# Nanobody candidates against an actinobacterial globin

## Target and site

The target is a globin from Actinomycetota, possibly one domain of a longer protein. Globins are mostly helical proteins that typically hold a heme group.

Target sequence: MKQPSENQESAPGSLHELVGNQWFVDLVERFYQGIESDPLLRPMYPEDLTDSKKWLTLFLQQYWGGQHKYQELRGHPQLRMRHMPFEISSAESIAWMKHMTFAVKQGELPLEIEENVLEYFAKTAEHMINKNETGLIL

The binder is a nanobody (VHH) of 116 residues, numbered sequentially along the chain rather than by an antibody scheme.

Starting binder sequence: EVQLVESGGGLVQAGGSLRLFCAASGFKASDSFDAWLRQAPGKRREWVALIIDADRIFYADSVKDRFTISRDNAKNTVSLQMNSLKPEDTAIYFCARYNDNGLSLWGQGTQVTVSS

Predicted complex (target, then binder):
Amino acid sequence: MKQPSENQESAPGSLHELVGNQWFVDLVERFYQGIESDPLLRPMYPEDLTDSKKWLTLFLQQYWGGQHKYQELRGHPQLRMRHMPFEISSAESIAWMKHMTFAVKQGELPLEIEENVLEYFAKTAEHMINKNETGLIL
Amino acid sequence: EVQLVESGGGLVQAGGSLRLFCAASGFKASDSFDAWLRQAPGKRREWVALIIDADRIFYADSVKDRFTISRDNAKNTVSLQMNSLKPEDTAIYFCARYNDNGLSLWGQGTQVTVSS
Repeated sequence: MKQPSENQESAPGSLHELVGNQWFVDLVERFYQGIESDPLLRPMYPEDLTDSKKWLTLFLQQYWGGQHKYQELRGHPQLRMRHMPFEISSAESIAWMKHMTFAVKQGELPLEIEENVLEYFAKTAEHMINKNETGLIL
Repeated sequence: EVQLVESGGGLVQAGGSLRLFCAASGFKASDSFDAWLRQAPGKRREWVALIIDADRIFYADSVKDRFTISRDNAKNTVSLQMNSLKPEDTAIYFCARYNDNGLSLWGQGTQVTVSS
């Protein structure tokens, strides 16, 4: 007697498999639109944001299971935000998280997936404060 | 003038509970991100609870399952229920608010002291 066939549809093994490369490009664009209009955060970034967007996009694509283009072009990624070389306060961390939350919520993820992504970014924002309190980012 | 005022701190024995309140004046709580942060003597300020939207709440690992952040939009207040308090929770607690104008505000803080 044969077992019943498995009815489960395979879920993606990673966020990258679920959403593809373009989703991260669009996420990073929305995030930086928030940065551009934020008087607290804007001074912390270079005048030309082109490279900042490029490297963050490649980093997130790799982190969430995509191709290793970031690592191939820049070496092994770090957990800290590589293109944010200045000190960050608790106020700046909260502002950062607000803009990232807005960008993620516009990405139309399933709610459970969205919560996991936001939790990752919340921990990232928390770690930026801790680094700021322990010294310079150079 | 926009202000945030924290209250509800005090001295409590380990294992006890406190409820902190943050009252805002000058702008509405709706559509705002709210946070509770703390700073222990000689330590850096850290966030402990973040309410991002109507139903998205995050806690620092050190307080998860012990602290509960909530918002009362009618009263324009944010609260932090703190249960199972430990001496390590001793700190000045601040609330912060960030809204569509990009403004992040800090109150003066309220002292919480947890004795053994």

The structures and binding outcomes on this page all come from computer prediction; none has been measured.

The site on the target is mostly helical. Its apolar part includes target I94, M97, L118 and A122, with A91 and A95 nearby. Around this lie charged groups: K98 and K105 are positive, while E119 and E126 are negative. A loop containing D38, P39 and L40 forms one border. A binder therefore meets greasy surface and charge side by side. The starting nanobody has no reliable predicted placement here, so its own contacts cannot be described.

## R56->T/S104->F

The candidate with R56->T in CDR2 and S104->F in CDR3 improves predicted binding and becomes the reference. The old contacts cannot be read, but the new ones can: T56 hydrogen-bonds to target K105, and F104 rests against target A91 and I94. A plausible reason is that the site gains a neutral partner for a lysine and an aromatic ring for an apolar patch. The two mutations arrive together, so their shares are unknown.

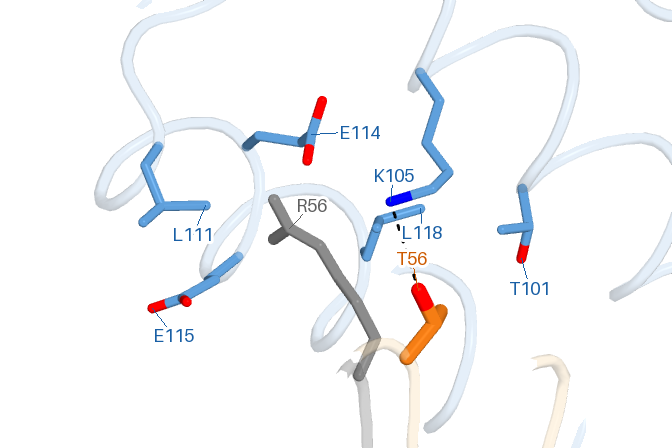
Binder mutation R56->T, with the old side chain in gray, the new one in orange, and target residues including K105, T101 and L118 in blue. Dashes in these pictures mark polar contacts in a single prediction; the description keeps to bonds found in a majority of the models.

## D53->E/Y98->F/D100->N

This candidate changes D53->E in CDR2 and Y98->F and D100->N in CDR3, and predicted binding is reduced. In the reference, Y98 hydrogen-bonds to target D38 and lies against L40, A95 and K98. D100 forms a salt bridge with K98, while D53 only grazes K105. The new contacts cannot be read with confidence. The likely cost is polar: F98 has no hydroxyl and N100 has no charge. The reference stays, and the blame cannot be divided.

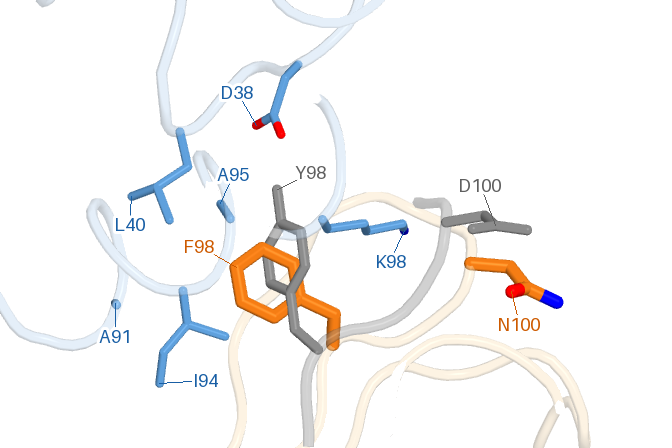
Binder mutations Y98->F and D100->N, near target D38, L40, A95 and K98.

## F58->Y/F104->Q

With F58->Y in CDR2 and F104->Q in CDR3, predicted binding is strongly reduced, so the reference is kept. F58 sits against target M97, L118 and A122, and F104 against A91 and I94. Neither replacement has a dependable predicted contact. Both mutations bring polar groups to apolar surroundings, which probably hurts, though the pair does not show which one matters more.

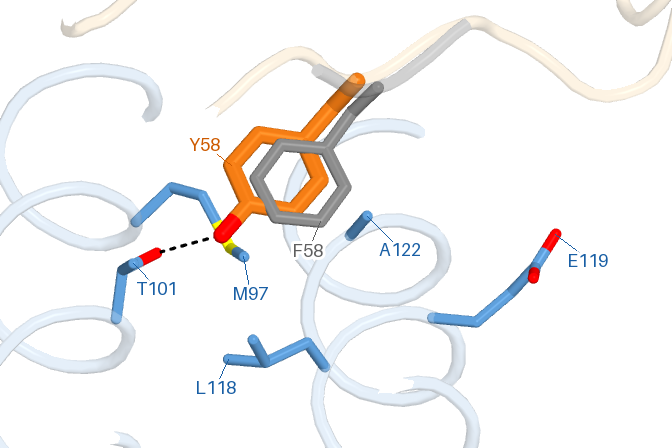
Binder mutation F58->Y, beside target M97, L118 and A122.

## L50->W/Y98->Q

Combining L50->W in CDR2 with Y98->Q in CDR3 is expected to reduce affinity by a wide margin. L50 fills a place against target I94 and M97; W50 is much larger and may not fit there. Y98 supplies both a ring and a hydrogen bond to D38, and glutamine keeps polarity but not the ring. The model gives no trustworthy placement for either new side chain, and the reference does not change.

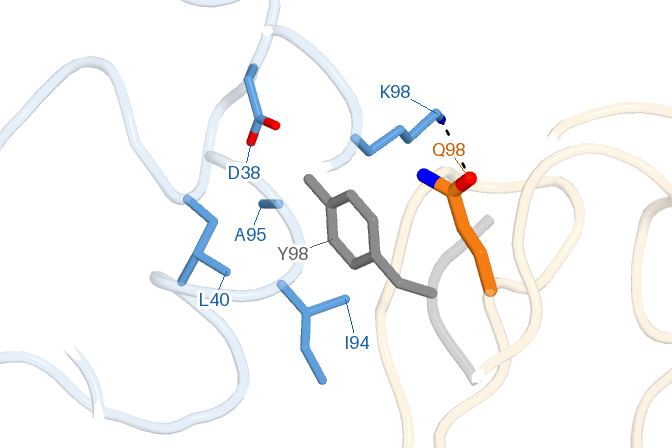
Binder mutation Y98->Q, facing target D38, L40, A95 and K98.

## F33->Y/N99->G/G102->L

Here F33->Y in CDR1 joins N99->G and G102->L in CDR3, and predicted binding is reduced. Of the three original residues, F33 has the most substantial contact, lying against target I94 and K98. N99 touches K98 only lightly, as G102 does P39. The replacements have no clear predicted contacts. An added hydroxyl at position 33 may be unwelcome beside I94, but the other two mutations could contribute just as well. The next candidate again starts from the unchanged reference.

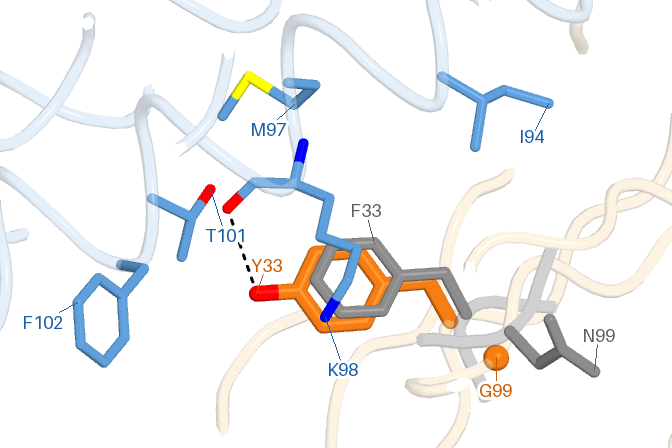
Binder mutations F33->Y and N99->G, near target I94, M97, K98 and T101.

## Y98->S/G102->F

Two CDR3 mutations, Y98->S and G102->F, give a candidate with reduced predicted binding. Serine retains a hydroxyl but is far shorter than tyrosine and has no ring to cover target L40, A95 and K98. That loss is a reasonable explanation, since G102 makes only slight contact with P39 to begin with. Whether F102 adds harm of its own is unclear, because its position cannot be read. The reference remains in place.

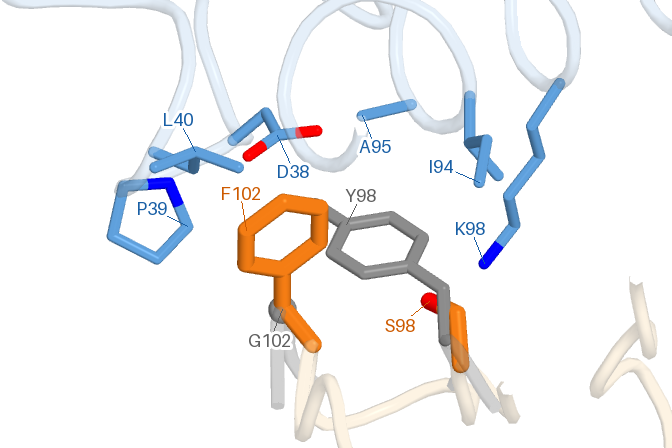
Binder mutations Y98->S and G102->F, near target D38, P39, L40 and A95.

## A35->Y/F58->H

A35->Y in CDR1 and F58->H in CDR2 are expected to reduce affinity greatly. A35 is a small residue with a light contact to target I94, whereas F58 covers M97, L118 and A122. Histidine is still aromatic but more polar than phenylalanine, a probable drawback against those apolar side chains. Tyrosine at 35 also adds considerable bulk, so the loss cannot be pinned on one position. The reference is retained.

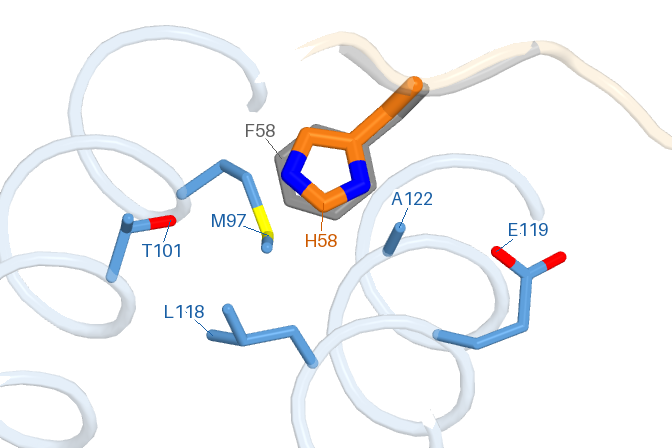
Binder mutation F58->H, laid onto the pose of the reference beside target M97, L118 and A122.

## Y98->V/D100->A

Predicted binding is much reduced when Y98->V and D100->A are made together in CDR3. The reference pairs Y98 with target D38 through a hydrogen bond and D100 with target K98 through a salt bridge. Neither valine nor alanine has a polar side chain that could replace those links, which probably explains much of the loss. No reliable new contacts appear, and work continues from the same reference.

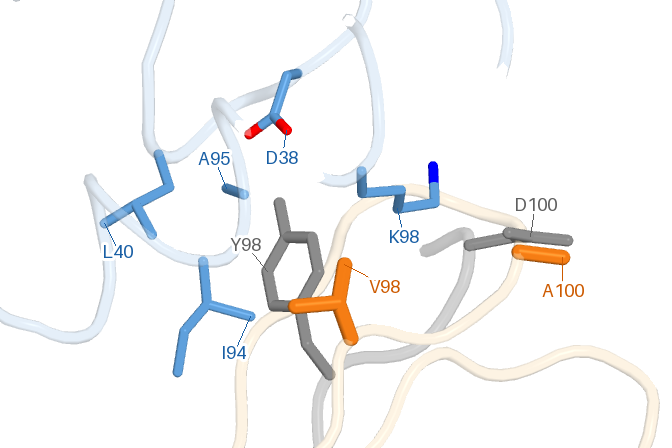
Binder mutations Y98->V and D100->A, around target D38, L40, A95 and K98.

## T56->A/F58->G

In CDR2, T56->A and F58->G together sharply reduce predicted binding. T56 holds a hydrogen bond to target K105, and F58 covers M97, L118 and A122. Alanine cannot make the side-chain hydrogen bond, and glycine has no side chain with which to cover anything. The likeliest reading is simply that two useful groups are removed at once, leaving their separate costs unknown. The reference stands.

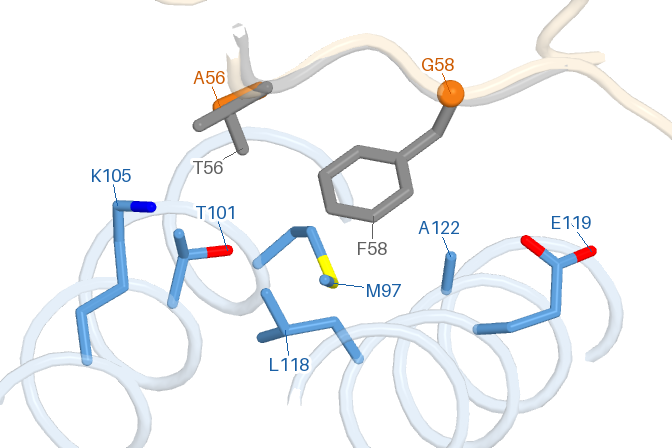
Binder mutations T56->A and F58->G, laid onto the pose of the reference near target M97, K105, L118 and A122.

## Y98->K/N101->H

The CDR3 pair Y98->K and N101->H is expected to reduce affinity strongly. Lysine might look attractive for target D38, but it gives up the aromatic ring and brings a positive charge close to target K98. That repulsion is a likely problem. N101 has only a faint contact with P39, so its replacement is harder to judge. The predicted placement is not dependable, and the reference is not replaced.

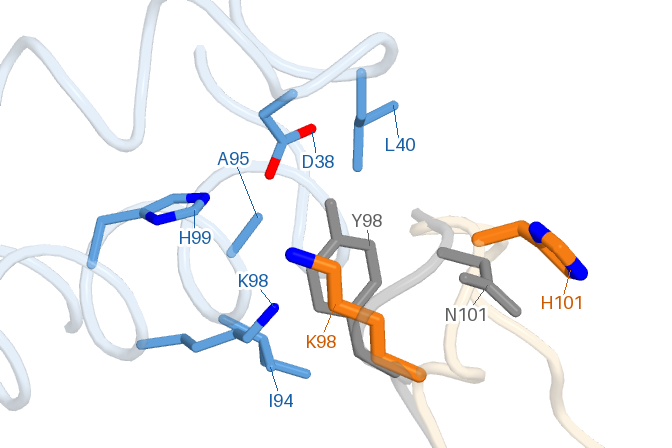
Binder mutations Y98->K and N101->H, laid onto the pose of the reference near target D38, L40, A95 and K98.

## N101->S/G102->D

With N101->S and G102->D, both in CDR3, predicted binding is reduced. The original residues each make only a marginal contact with target P39, so lost contacts explain little. What is added may matter more: D102 introduces a negative charge in the neighbourhood of target D38, and the two would repel. This remains an inference, as the new side chains have no clear placement. The reference carries on.

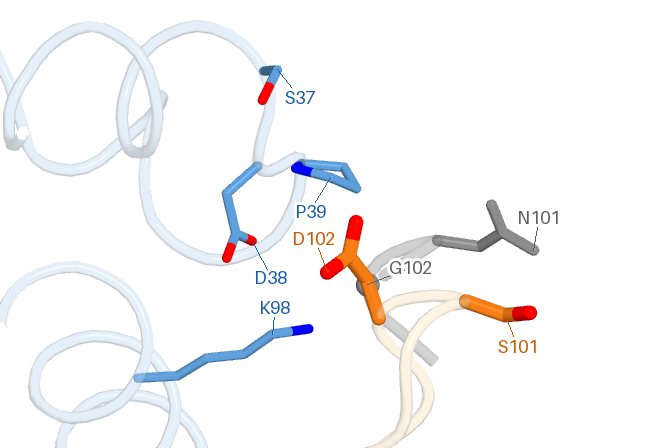
Binder mutations N101->S and G102->D, near target S37, D38, P39 and K98.

## A35->K/F104->Y

This candidate, with A35->K in CDR1 and F104->Y in CDR3, has strongly reduced predicted binding. A35 lies lightly near target I94, where a long charged lysine seems a poor match. F104 contacts A91 and I94, and tyrosine differs from it only by a hydroxyl. The lysine is the more drastic change, but the pair does not establish which mutation does the damage. The reference is unchanged.

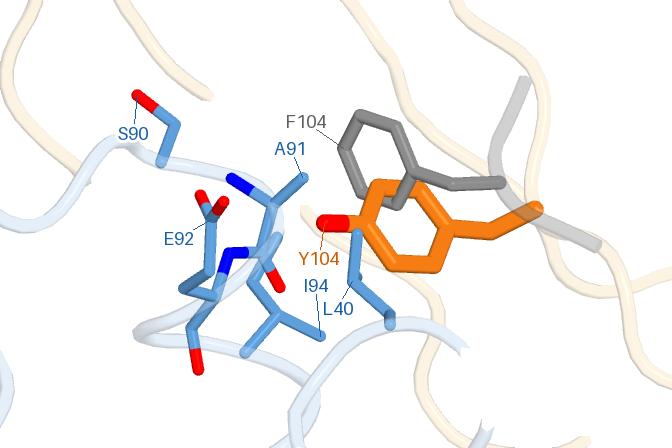
Binder mutation F104->Y, laid onto the pose of the reference near target L40, A91 and I94.

## F33->W/F58->Y/D100->T

Mutations in all three CDRs, F33->W, F58->Y and D100->T, lead to reduced predicted binding. The reference uses F33 against target I94 and K98, F58 against M97, L118 and A122, and D100 in a salt bridge with K98. Threonine has no charge with which to keep that salt bridge, a probable part of the loss. The larger ring at 33 and the hydroxyl at 58 may also count. The reference is kept.

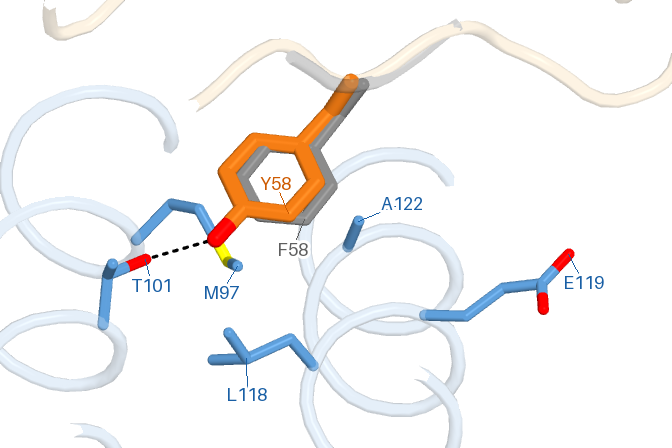
Binder mutation F58->Y, beside target M97, L118, E119 and A122.

## K28->T/I57->K/G102->N

K28->T in CDR1, I57->K in CDR2 and G102->N in CDR3 together improve predicted binding, and this candidate becomes the reference. Positions 28 and 57 have no lasting contact with the target before or after. At 102, a light touch on target P39 becomes a hydrogen bond from the N102 side chain to the backbone of S37, along with contact to D38 and P39. Elsewhere, F33 now reaches M97, and the backbone of W47 hydrogen-bonds to N130. N102 is the likeliest contributor because it is polar and neutral beside D38, but the trio does not isolate it.

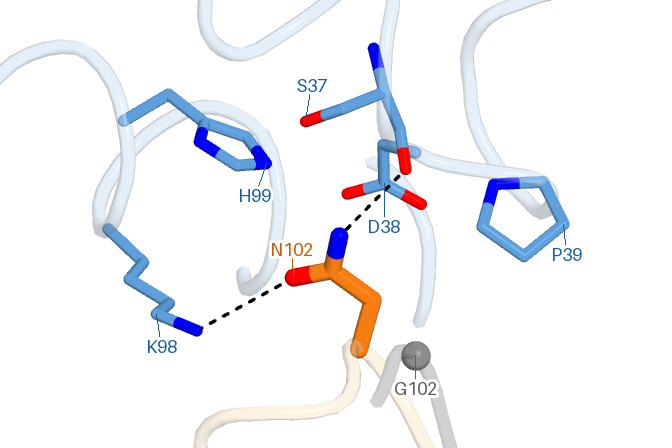
Binder mutation G102->N, near target S37, D38 and P39.

## L50->D/T56->D

Two aspartates in CDR2, L50->D and T56->D, are expected to reduce affinity severely. L50 lies against target I94 and M97, where a negative charge is a poor substitute for an apolar side chain. That is the probable main problem. At 56, charge alone would suggest a good match with target K105, so the contacts do not explain any loss there. The reference, now carrying N102, stays as it is.

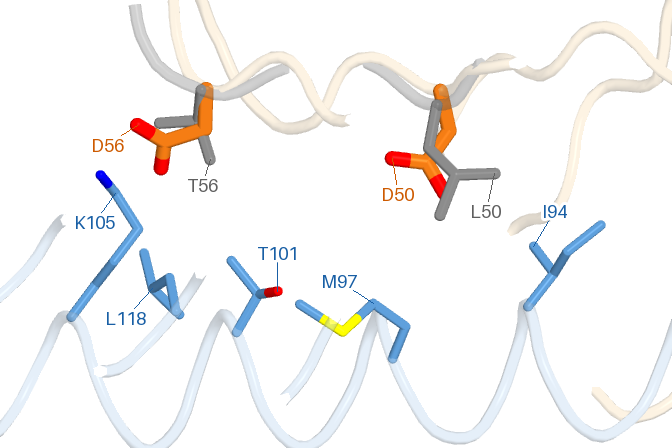
Binder mutations L50->D and T56->D, laid onto the pose of the reference near target I94, M97 and K105.

## I52->S/L103->E

The candidate with I52->S in CDR2 and L103->E in CDR3 greatly improves predicted binding and replaces the reference. I52 lies against target T101, while S52 only brushes T101 and K105. Position 103 has no steady target contact either way. F33 gains contact with T101 but gives up I94, F104 gains L40, and the W47 backbone loses its hydrogen bond to N130. The smaller S52 may give F33 room to shift, but these mixed changes do not fully explain so large a gain.

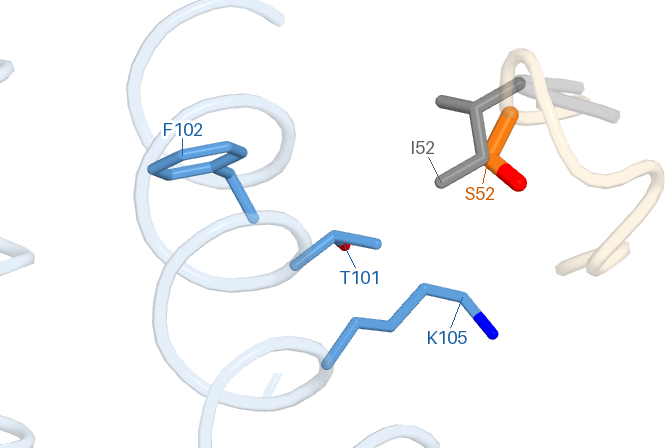
Binder mutation I52->S, near target T101 and K105.

## Final design

The last reference is also the best design overall, with predicted binding far better than that of the start. Its interface is predicted with moderate confidence.

Final binder sequence: EVQLVESGGGLVQAGGSLRLFCAASGFTASDSFDAWLRQAPGKRREWVALISDADTKFYADSVKDRFTISRDNAKNTVSLQMNSLKPEDTAIYFCARYNDNNEFLWGQGTQVTVSS

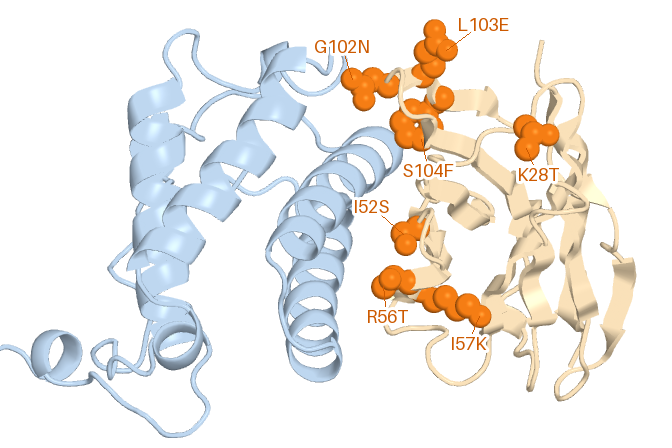
The whole complex, with the target in pale blue, the binder in pale orange, and side chains that differ from the start as orange spheres.

## What this target wants from a binder

Every candidate combines at least two mutations, so these lessons describe what the predictions favor, not proven effects of single residues.

The apolar centre favors F58 against target M97, L118 and A122, and L50 against I94 and M97. Tyrosine, histidine and glycine at 58 all appear in losing candidates, as do tryptophan and aspartate at 50. F33 and F104 extend this surface. Tyrosine or tryptophan at 33, and glutamine or tyrosine at 104, also coincide with losses. The small A35 is best left alone, since neither tyrosine nor lysine helps there.

At the charged edge, Y98 appears to need both its ring and its hydroxyl: phenylalanine, glutamine, serine, valine and lysine all accompany reduced predictions. D100 suits target K98 through its negative charge, and asparagine, alanine and threonine cannot replace that. T56 offers K105 a neutral hydrogen-bonding partner; alanine and aspartate both fare worse in company, the latter without a clear reason. At 102, asparagine is favored near S37, D38 and P39, whereas leucine, phenylalanine and aspartate are not.

The framework contributes too, although none of it is varied here. L37 and W47 contact target I94, R44 and R45 hydrogen-bond near S90, and K64 forms a salt bridge with E119. D61 is less comfortable, because its backbone hydrogen-bonds to E126 while its negative charge lies close to that glutamate.

The predictions thus favor phenylalanine and leucine over the apolar helix surface, a tyrosine and an aspartate for D38 and K98, and short neutral polar groups near K105 and the S37 loop. They advise against polar or charged groups in the apolar centre, and against losing the ring at 98 or the charge at 100. S52 and E103 belong to the best design, but why they help remains open.